Substitutions in an antibody Fv directed at an AlpA family regulatory protein

The target was an AlpA family phage regulatory protein from Pseudomonadaceae, possibly a single domain of it. The site combined an acidic helical face with neighbouring loops. All structures and binding effects described here came from computation, with no experimental measurement.

Target sequence: MTDLSIHRAKGAVEVRLVRIQELLDLTGLSRSSAHRLMKSDATFPKPVKLSDSKARNAPVAFVLSEVQAWIQGRIEAREEGR

Starting Fv, each chain numbered sequentially: VH: EVKLLESGPGLVQPSQTLSLTCTVSGFLLTIFGVSWVRQPPGKGLEWIAAIQYDGGKEYNSALKSRLSINRDTSKSQVFLKMNSLQTEDTAIYFCTRGRTRFGLDYWGPGTMVTVSS VL: DIQMTQSPPSLSASLGDKVTITCQASQDVGKELAWYQQKPGKAPRQLIRYASSRRLGTPSRFSGSGSGRDFSFSISNVASEDIASYYCLQHKSLMTFGAGTKLEIK

In silico complex, binder last:
């Protein structure tokens, strides 16, 4: 039972996607650092394919809430390490 | 600092409706989901319901007909209702934060609910 | 729905031992499996997420492995503070806890 209509209940937040440049602006990461984290950090947001193409340059985006959750997790790690 | 706190009635009678509130701070409900998990005395953990960051609702299949989960994101509150209570519903009820792909990472202290005549 | 079979239901260990707890899912859950410690009278604490990734603050003697349907959790060099119940949780499709493993120190 994974009907998308269940996730559209009154009061649901719209899901927003951001492209790589906005991810970099939000996180303060360089492009190379973000690329490295995508491969090495299980907590980093996973790219969402914007098409079914298998091409190397196929468009991807990121779920904004996942980017925000990653940022929040970095803040929480600093506070836990106190 | 991430915190979750459950509040509820403590003692309820059979056939009544349980209403629980989870009040959260240190994170936004639009970024992280919240689940309810219960634990009968001396027994294991049972997941019962969730409301995800996007407002999607999920329920334990065995309990679904009796459950309703809602939230008020502006007040940082999540609400659980469970109808037709029976003594077997006696448990500690926890609310806990969910993060996509990483399960339930922060927990409230739990609130005891006793269903008894 | 996905069932989780956790073994053993209880363990008795000596200080310094290595112990292993397993969970088997009835369906493929990828790496969407986490491990929890619960001390008496307390809320559960997540030790490991994404099958093998330790939380910040989880001692390195706790480890997890596996993917798909078969998962293991190990405590090396068991200490007295490890007396607790341990649970796995799958969160791929709805959420299901294992039945738990009670660890005692003899």
């Amino acid at each position: 039972m994974t009907d998308l209509s269940i996730h559209r209940a009154k009061g649901a937040v719209e899901v927003r996607l951001v492209r790589i440049q906005e991810l970099l602006d939000l996180t303060g990461l360089s492009r190379s650092s973000a690329h490295r984290l995508m491969k090495s950090d299980a907590t980093f947001p996973k790219p969402v394919k914007l098409s079914d193409s298998k091409a190397r340059n196929a468009p991807v985006a990121f779920v904004l809430s996942e980017v925000q959750a990653w940022i929040q997790g970095r803040i929480e790690a600093r506070e836990e390490g106190r | 600092e991430v915190k979750l706190l459950e509040s509820g009635p403590g003692l309820v009678q059979p056939s009544q409706t349980l209403s629980l509130t989870c009040t959260v701070s240190g994170f936004l409900l639009t970024i992280f989901g919240v689940s309810w998990v219960r634990q009968p005395p001396g027994k294991g953990l049972e997941w019962i319901a969730a409301i995800q960051y996007d407002g999607g609702k999920e329920y334990n299949s065995a309990l679904k007909s009796r459950l309703s989960i809602n939230r008020d994101t502006s007040k940082s509150q999540v609400f659980l209702k469970m109808n037709s209570l029976q003594t077997e519903d006696t448990a500690i009820y926890f609310c806990t934060r969910g993060r996509t792909r990483f399960g339930l990472d922060y927990w409230g202290p739990g609130t005891m609910v006793t269903v008894s005549s | 729905d996905i069932q989780m079979t956790q073994s053993p239901p209880s363990l008795s260990a000596s200080l310094g031992d290595k112990v292993t707890i397993t969970c088997q899912a009835s369906q493929d859950v990828g790496k969407e499996l986490a491990w929890y410690q619960q001390k008496p009278g307390k809320a559960p604490r997540q030790l490991i997420r994404y099958a093998s990734s330790r939380r910040l603050g989880t001692p390195s003697r706790f480890s997890g492995s596996g993917s798909g349907r078969d998962f293991s959790f190990s405590i090396s060099n068991v200490a007295s503070e490890d007396i607790a119940s341990y649970y796995c949780l799958q969160h791929k499709s709805l959420m299901t806890f294992g039945a738990g493993t009670k660890l005692e120190i003899k």

Trial 1 made heavy-chain Ile31Val/Phe32Ala in the starting Fv, the first working design. These CDR-H1 residues had covered target Gln68, Ala69 and Gln72. The variant ranked far lower and could not be placed reliably. Shrinking both side chains probably removed needed packing against the helix.

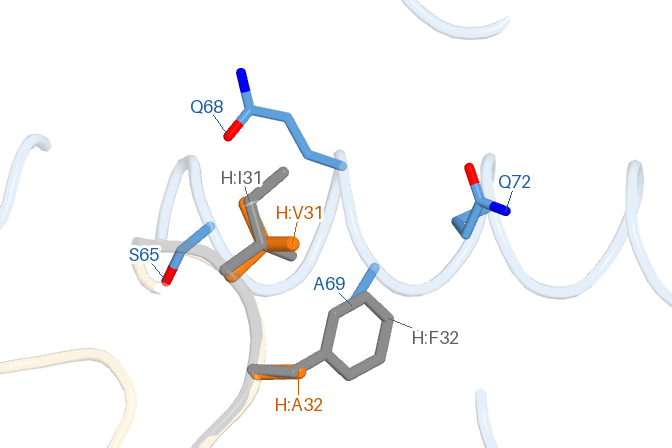
Heavy-chain Ile31Val/Phe32Ala near target Gln68, Ala69 and Gln72, with old side chains gray, new ones orange and target residues blue. Here and below, any dashes link polar atoms that lie close in one sampled model; the text goes by what most predictions agree on, which may be fewer bonds.

Trial 2 introduced heavy-chain Tyr53Phe/Phe102Leu. The CDR-H2 tyrosine had touched target Val63 and Ser65, and the CDR-H3 phenylalanine target Ala42 and Thr43. A large predicted gain made this the working design. The new ring met target Val15 and Ser65, the leucine kept Thr43, and heavy-chain Thr100 reached target Glu66. Losing a hydroxyl may have suited the valine surface, although neither substitution was tested alone.

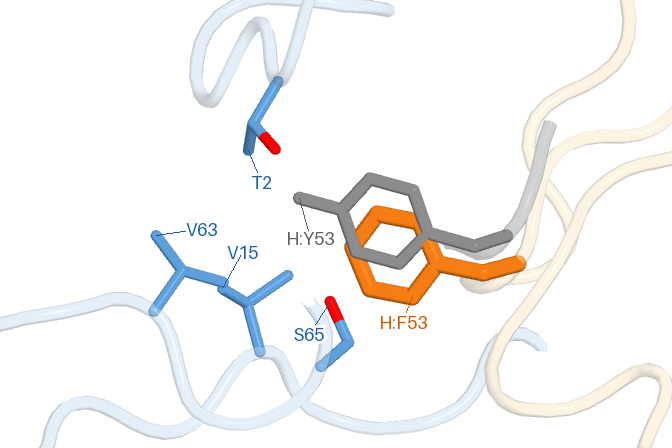
Heavy-chain Tyr53Phe with target Val15, Val63 and Ser65.

Trial 3 combined heavy-chain Glu58Ser/Arg99Tyr/Thr100Pro/Tyr106Arg. The glutamate had no steady contact, the arginine bonded to the target Thr43 backbone and touched Ala69, the threonine touched Glu66, and the tyrosine met Glu76 and Glu80. The variant ranked higher, and all four were carried forward. Heavy-chain Tyr99 kept the backbone bond and added packing on target Thr43, Pro100 gained target Ala69, and Arg106 formed salt bridges with target Glu76 and Glu80. Ser58 stayed out of contact. Charge pairing and fuller packing plausibly both helped.

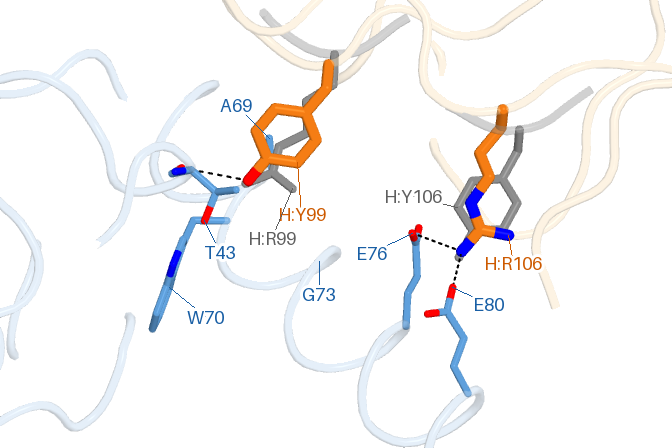
Heavy-chain Arg99Tyr/Tyr106Arg with target Thr43, Ala69, Glu76 and Glu80.

Trial 4 tested heavy-chain Ile31Ser/Tyr99Leu. Both original residues had packed on target Ala69, the isoleucine also touching Gln68 and the tyrosine bonding to Thr43. Predicted affinity decreased sharply, and no dependable complex emerged. Serine offers little nonpolar surface and leucine has no hydrogen-bonding side chain, so either could have contributed.

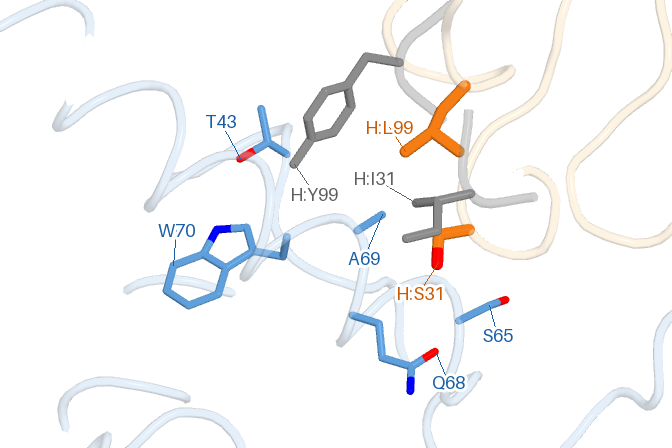
Heavy-chain Ile31Ser/Tyr99Leu near target Thr43, Gln68 and Ala69.

Trial 5 made heavy-chain Ile31Phe/Asp54Phe/Leu102Tyr/Arg106Phe. The old residues had contacted, respectively, target Gln68 and Ala69, Val13 and Val15, Ala42 and Thr43, and Glu76 and Glu80. It ranked much worse, with an uncertain binding mode. Four new rings may have crowded the interface, and phenylalanine could not form the arginine's salt bridges.

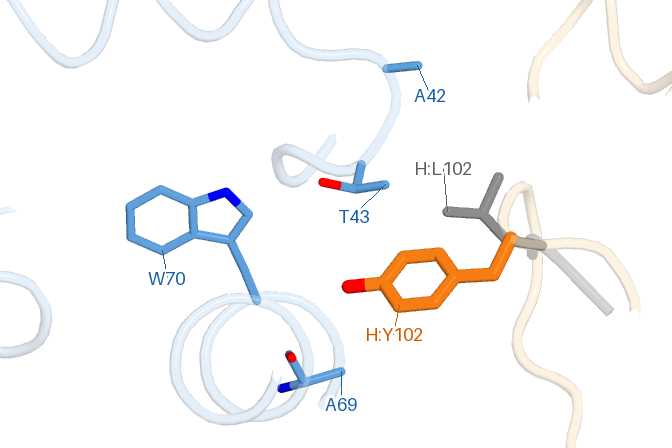
Heavy-chain Leu102Tyr near target Ala42 and Thr43.

In trial 6, heavy-chain Phe32Ile/Phe53Met replaced one ring lying on target Ala69 and Gln72 and another on Val15 and Ser65. This was predicted to impair binding severely. Both replacements only grazed the target, and heavy-chain Tyr99 traded target Thr43 for bonds to Gly73 and Glu76. Hydrophobicity without the flat ring shape was apparently insufficient at one or both positions.

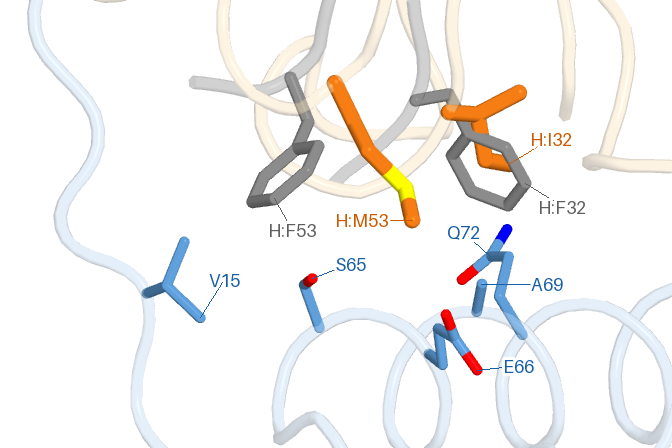
Heavy-chain Phe32Ile/Phe53Met with target Val15, Ser65, Ala69 and Gln72.

Trial 7 introduced heavy-chain Gly26Ser/Asp54Glu. The glycine backbone had bonded to target Gln72, while the aspartate made a backbone-to-backbone bond with Val13 and packed on Val15. The ranking was essentially unchanged, and the working design was kept. All these contacts persisted, probably because main-chain bonds depend little on the side chain.

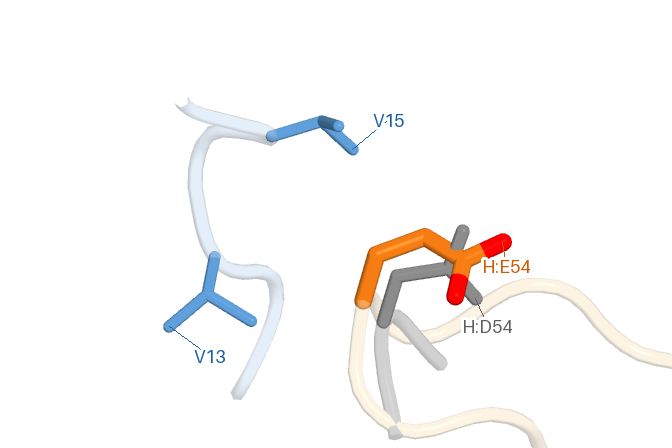
Heavy-chain Asp54Glu with target Val13 and Val15.

Trial 8 tested heavy-chain Phe53Ile/Leu102Asn, whose original residues had rested on target Val15 and Ser65 and on Ala42 and Thr43. A large predicted loss followed. The isoleucine made only marginal contact, the asparagine kept just target Thr43, and heavy-chain Tyr99 lost its backbone bond. As with methionine, an aliphatic residue seemed a poor replacement for the ring.

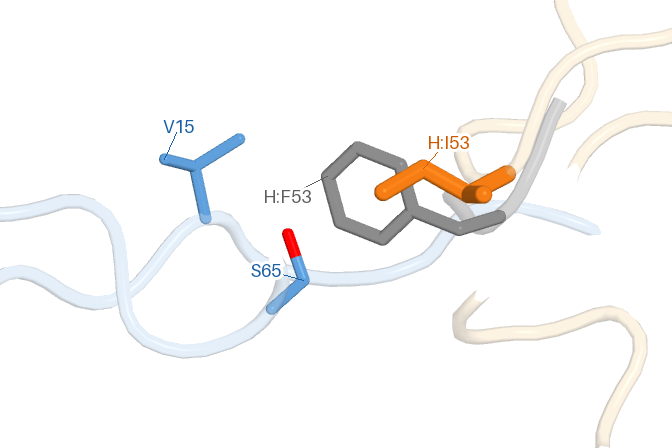
Heavy-chain Phe53Ile with target Val15 and Ser65.

Trial 9 combined heavy-chain Asp54Asn/Tyr99Gln/Arg101Asn/Arg106Tyr. Heavy-chain Arg101 had bonded to the target Phe44 backbone, packed on Lys46 and paired with Glu66. The other three had engaged target Val13 and Val15, Thr43 and Ala69, and Glu76 and Glu80. The variant ranked lower. Heavy-chain Gln99 and Asn101 hardly reached the target, Asn54 kept only target Val15, and Tyr106 only a hydrogen bond to target Glu80. Losing salt bridges and backbone bonds was the likely cost.

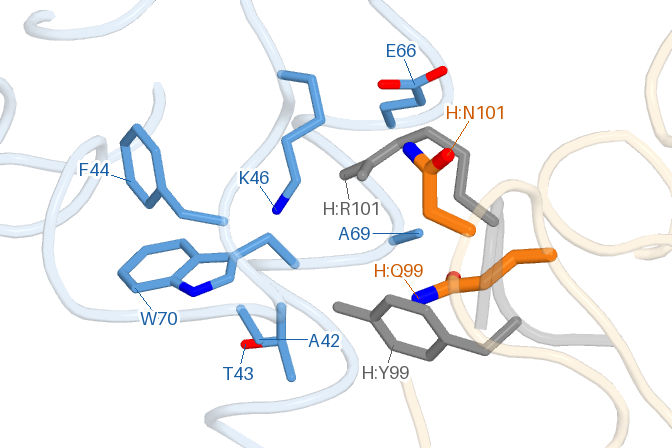
Heavy-chain Tyr99Gln/Arg101Asn with target Thr43, Phe44, Lys46, Glu66 and Ala69.

Trial 10 joined heavy-chain Asp54Glu/Tyr99Arg with light-chain Ser53Arg/Leu56Asn. The heavy-chain pair had contacted target Val13, Val15, Thr43 and Ala69, while in CDR-L2 the serine brushed target Ala42 and the leucine packed on Ala77. Predicted affinity decreased greatly. Heavy-chain Arg99 kept the bond to target Thr43 but not the packing on it, Glu54 lost its backbone bond, and Pro100 lost contact. Both light-chain replacements touched only faintly. Looser packing around CDR-H3 may have been responsible.

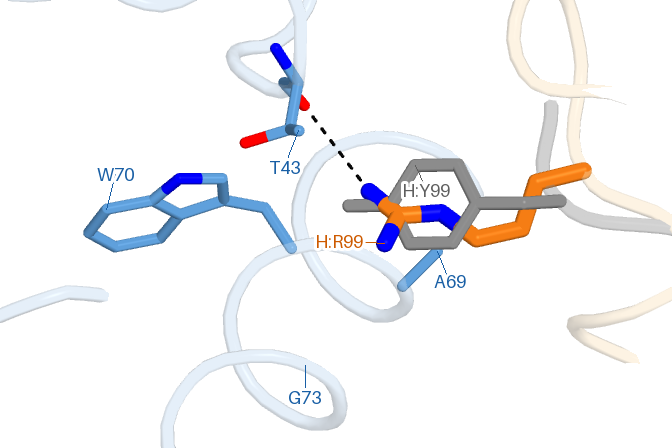
Heavy-chain Tyr99Arg with target Thr43 and Ala69.

Trial 11 made heavy-chain Phe53Tyr/Tyr99Arg/Leu102Phe/Arg106Tyr, restoring starting residues at positions that contacted target Val15, Ser65, Ala42, Thr43, Ala69, Glu76 and Glu80. It ranked far worse. Heavy-chain Tyr53 missed target Val15, Arg99 turned toward target Ser65, Phe102 kept only target Thr43, and Tyr106 formed no salt bridges. Heavy-chain Pro100 again lost contact, suggesting that its fit depended on the neighbouring tyrosine.

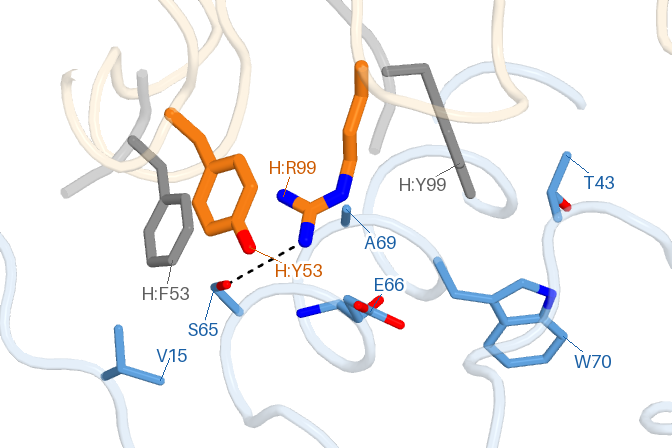
Heavy-chain Phe53Tyr/Tyr99Arg with target Val15, Thr43, Ser65 and Ala69.

In trial 12, heavy-chain Tyr99Leu/Arg101Ala replaced the residues bonded to the backbone of target Thr43 and Phe44, the arginine also pairing with Glu66. The result was a large predicted loss. The leucine touched only target Ala69, the alanine made no lasting contact, and heavy-chain Pro100 disengaged. CDR-H3 had probably lost its main polar anchors.

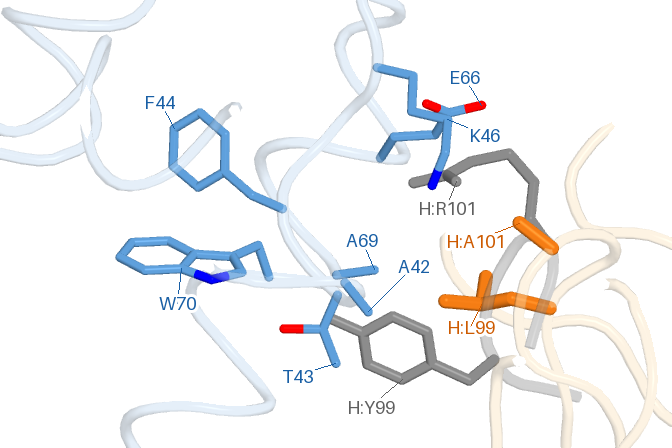
Heavy-chain Tyr99Leu/Arg101Ala with target Thr43, Phe44, Glu66 and Ala69.

Trial 13 introduced heavy-chain Arg97His/Arg101Phe, at arginines paired with target Glu76 and Glu66, respectively. The variant ranked much lower and had no trustworthy placement. Histidine is shorter and mostly neutral, and phenylalanine is nonpolar, so both salt bridges were presumably forfeited.

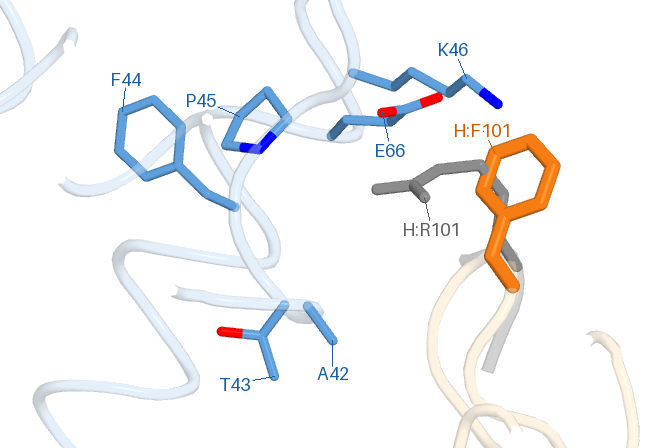
Heavy-chain Arg101Phe overlaid on the working design's pose, near target Phe44, Lys46 and Glu66.

Trial 14 paired heavy-chain Leu104Pro with light-chain Leu56Trp. The first leucine had no steady contact, and the second packed on target Ala77. This was predicted to improve binding and became the working design. The tryptophan packed on target Arg82, and heavy-chain Tyr99 added a bond to the target Trp70 backbone. An indole suits an arginine neighbour, while the proline, still out of contact, may have shaped CDR-H3. Their contributions were not separated.

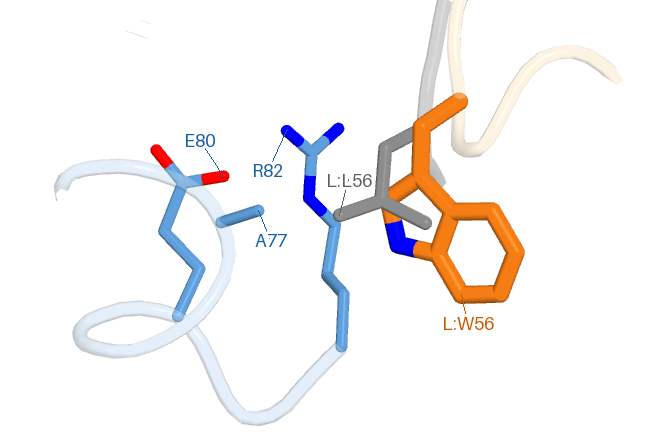
Light-chain Leu56Trp with target Ala77, Glu80 and Arg82.

Trial 15 combined heavy-chain Arg97Asp/Arg106Lys with light-chain Tyr50Arg/Ser53Tyr. Both arginines had paired with target Glu76, the second also with Glu80, and the light-chain residues lay by target Ala42. Predicted affinity decreased steeply, and the complex could not be modelled with confidence. Aspartate facing glutamate was a plausible cause, though the other substitutions could have contributed.

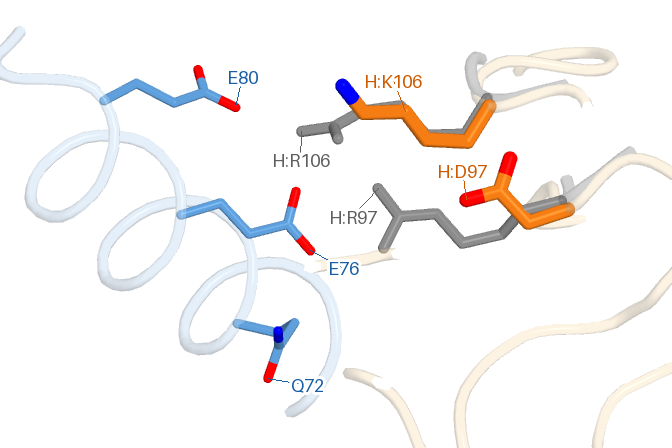
Heavy-chain Arg97Asp/Arg106Lys overlaid on the working design's pose, near target Glu76 and Glu80.

Trial 16 tested heavy-chain Gly26Ala/Arg101Glu. The glycine had bonded to target Gln72, and the arginine had engaged Phe44, Lys46 and Glu66. It ranked far lower, without a reliable bound position. Since serine had been tolerated in place of the glycine, charge reversal beside target Glu66 was the likelier cause.

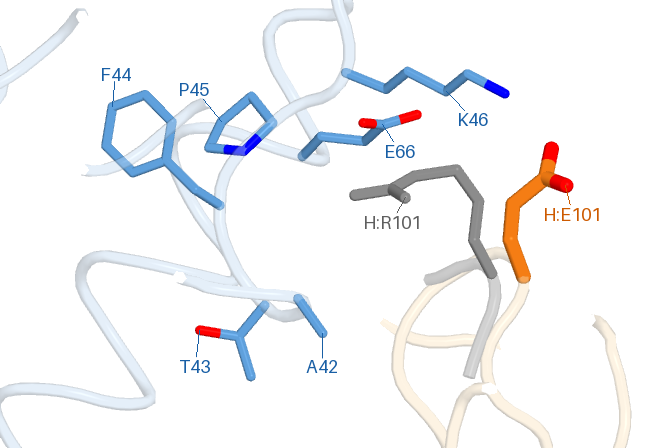
Heavy-chain Gly26Ala/Arg101Glu, with position 101 overlaid on the working design's pose near target Phe44, Lys46 and Glu66.

The best design came from trial 14 and carried heavy-chain Tyr53Phe/Glu58Ser/Arg99Tyr/Thr100Pro/Phe102Leu/Leu104Pro/Tyr106Arg and light-chain Leu56Trp. It ranked far higher than the start, with a confidently predicted interface.

Final sequence: VH: EVKLLESGPGLVQPSQTLSLTCTVSGFLLTIFGVSWVRQPPGKGLEWIAAIQFDGGKSYNSALKSRLSINRDTSKSQVFLKMNSLQTEDTAIYFCTRGYPRLGPDRWGPGTMVTVSS VL: DIQMTQSPPSLSASLGDKVTITCQASQDVGKELAWYQQKPGKAPRQLIRYASSRRWGTPSRFSGSGSGRDFSFSISNVASEDIASYYCLQHKSLMTFGAGTKLEIK

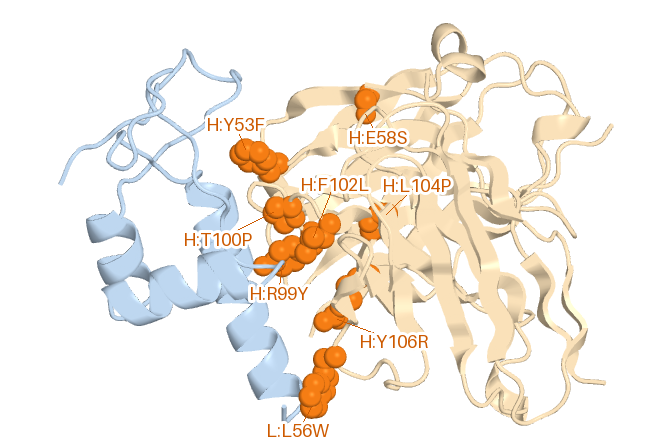
The final complex, with the target pale blue, the Fv pale orange and side chains differing from the start as orange spheres.

The predictions favored arginines at heavy-chain 97, 101 and 106, facing target Glu66, Glu76 and Glu80, and side chains at heavy-chain 99 and 101 able to hydrogen-bond to the backbone of target Thr43 and Phe44. They favored heavy-chain Ile31, Phe32, Tyr99 and Pro100 around target Ala69, heavy-chain Phe53 on target Val15, heavy-chain Leu102 on target Ala42 and Thr43, and light-chain Trp56 beside target Arg82. They disfavored acidic or neutral replacements for the arginines, smaller or aliphatic replacements for the contacting rings, and adding several rings at once. Because substitutions were always made in groups, each preference remained an inference.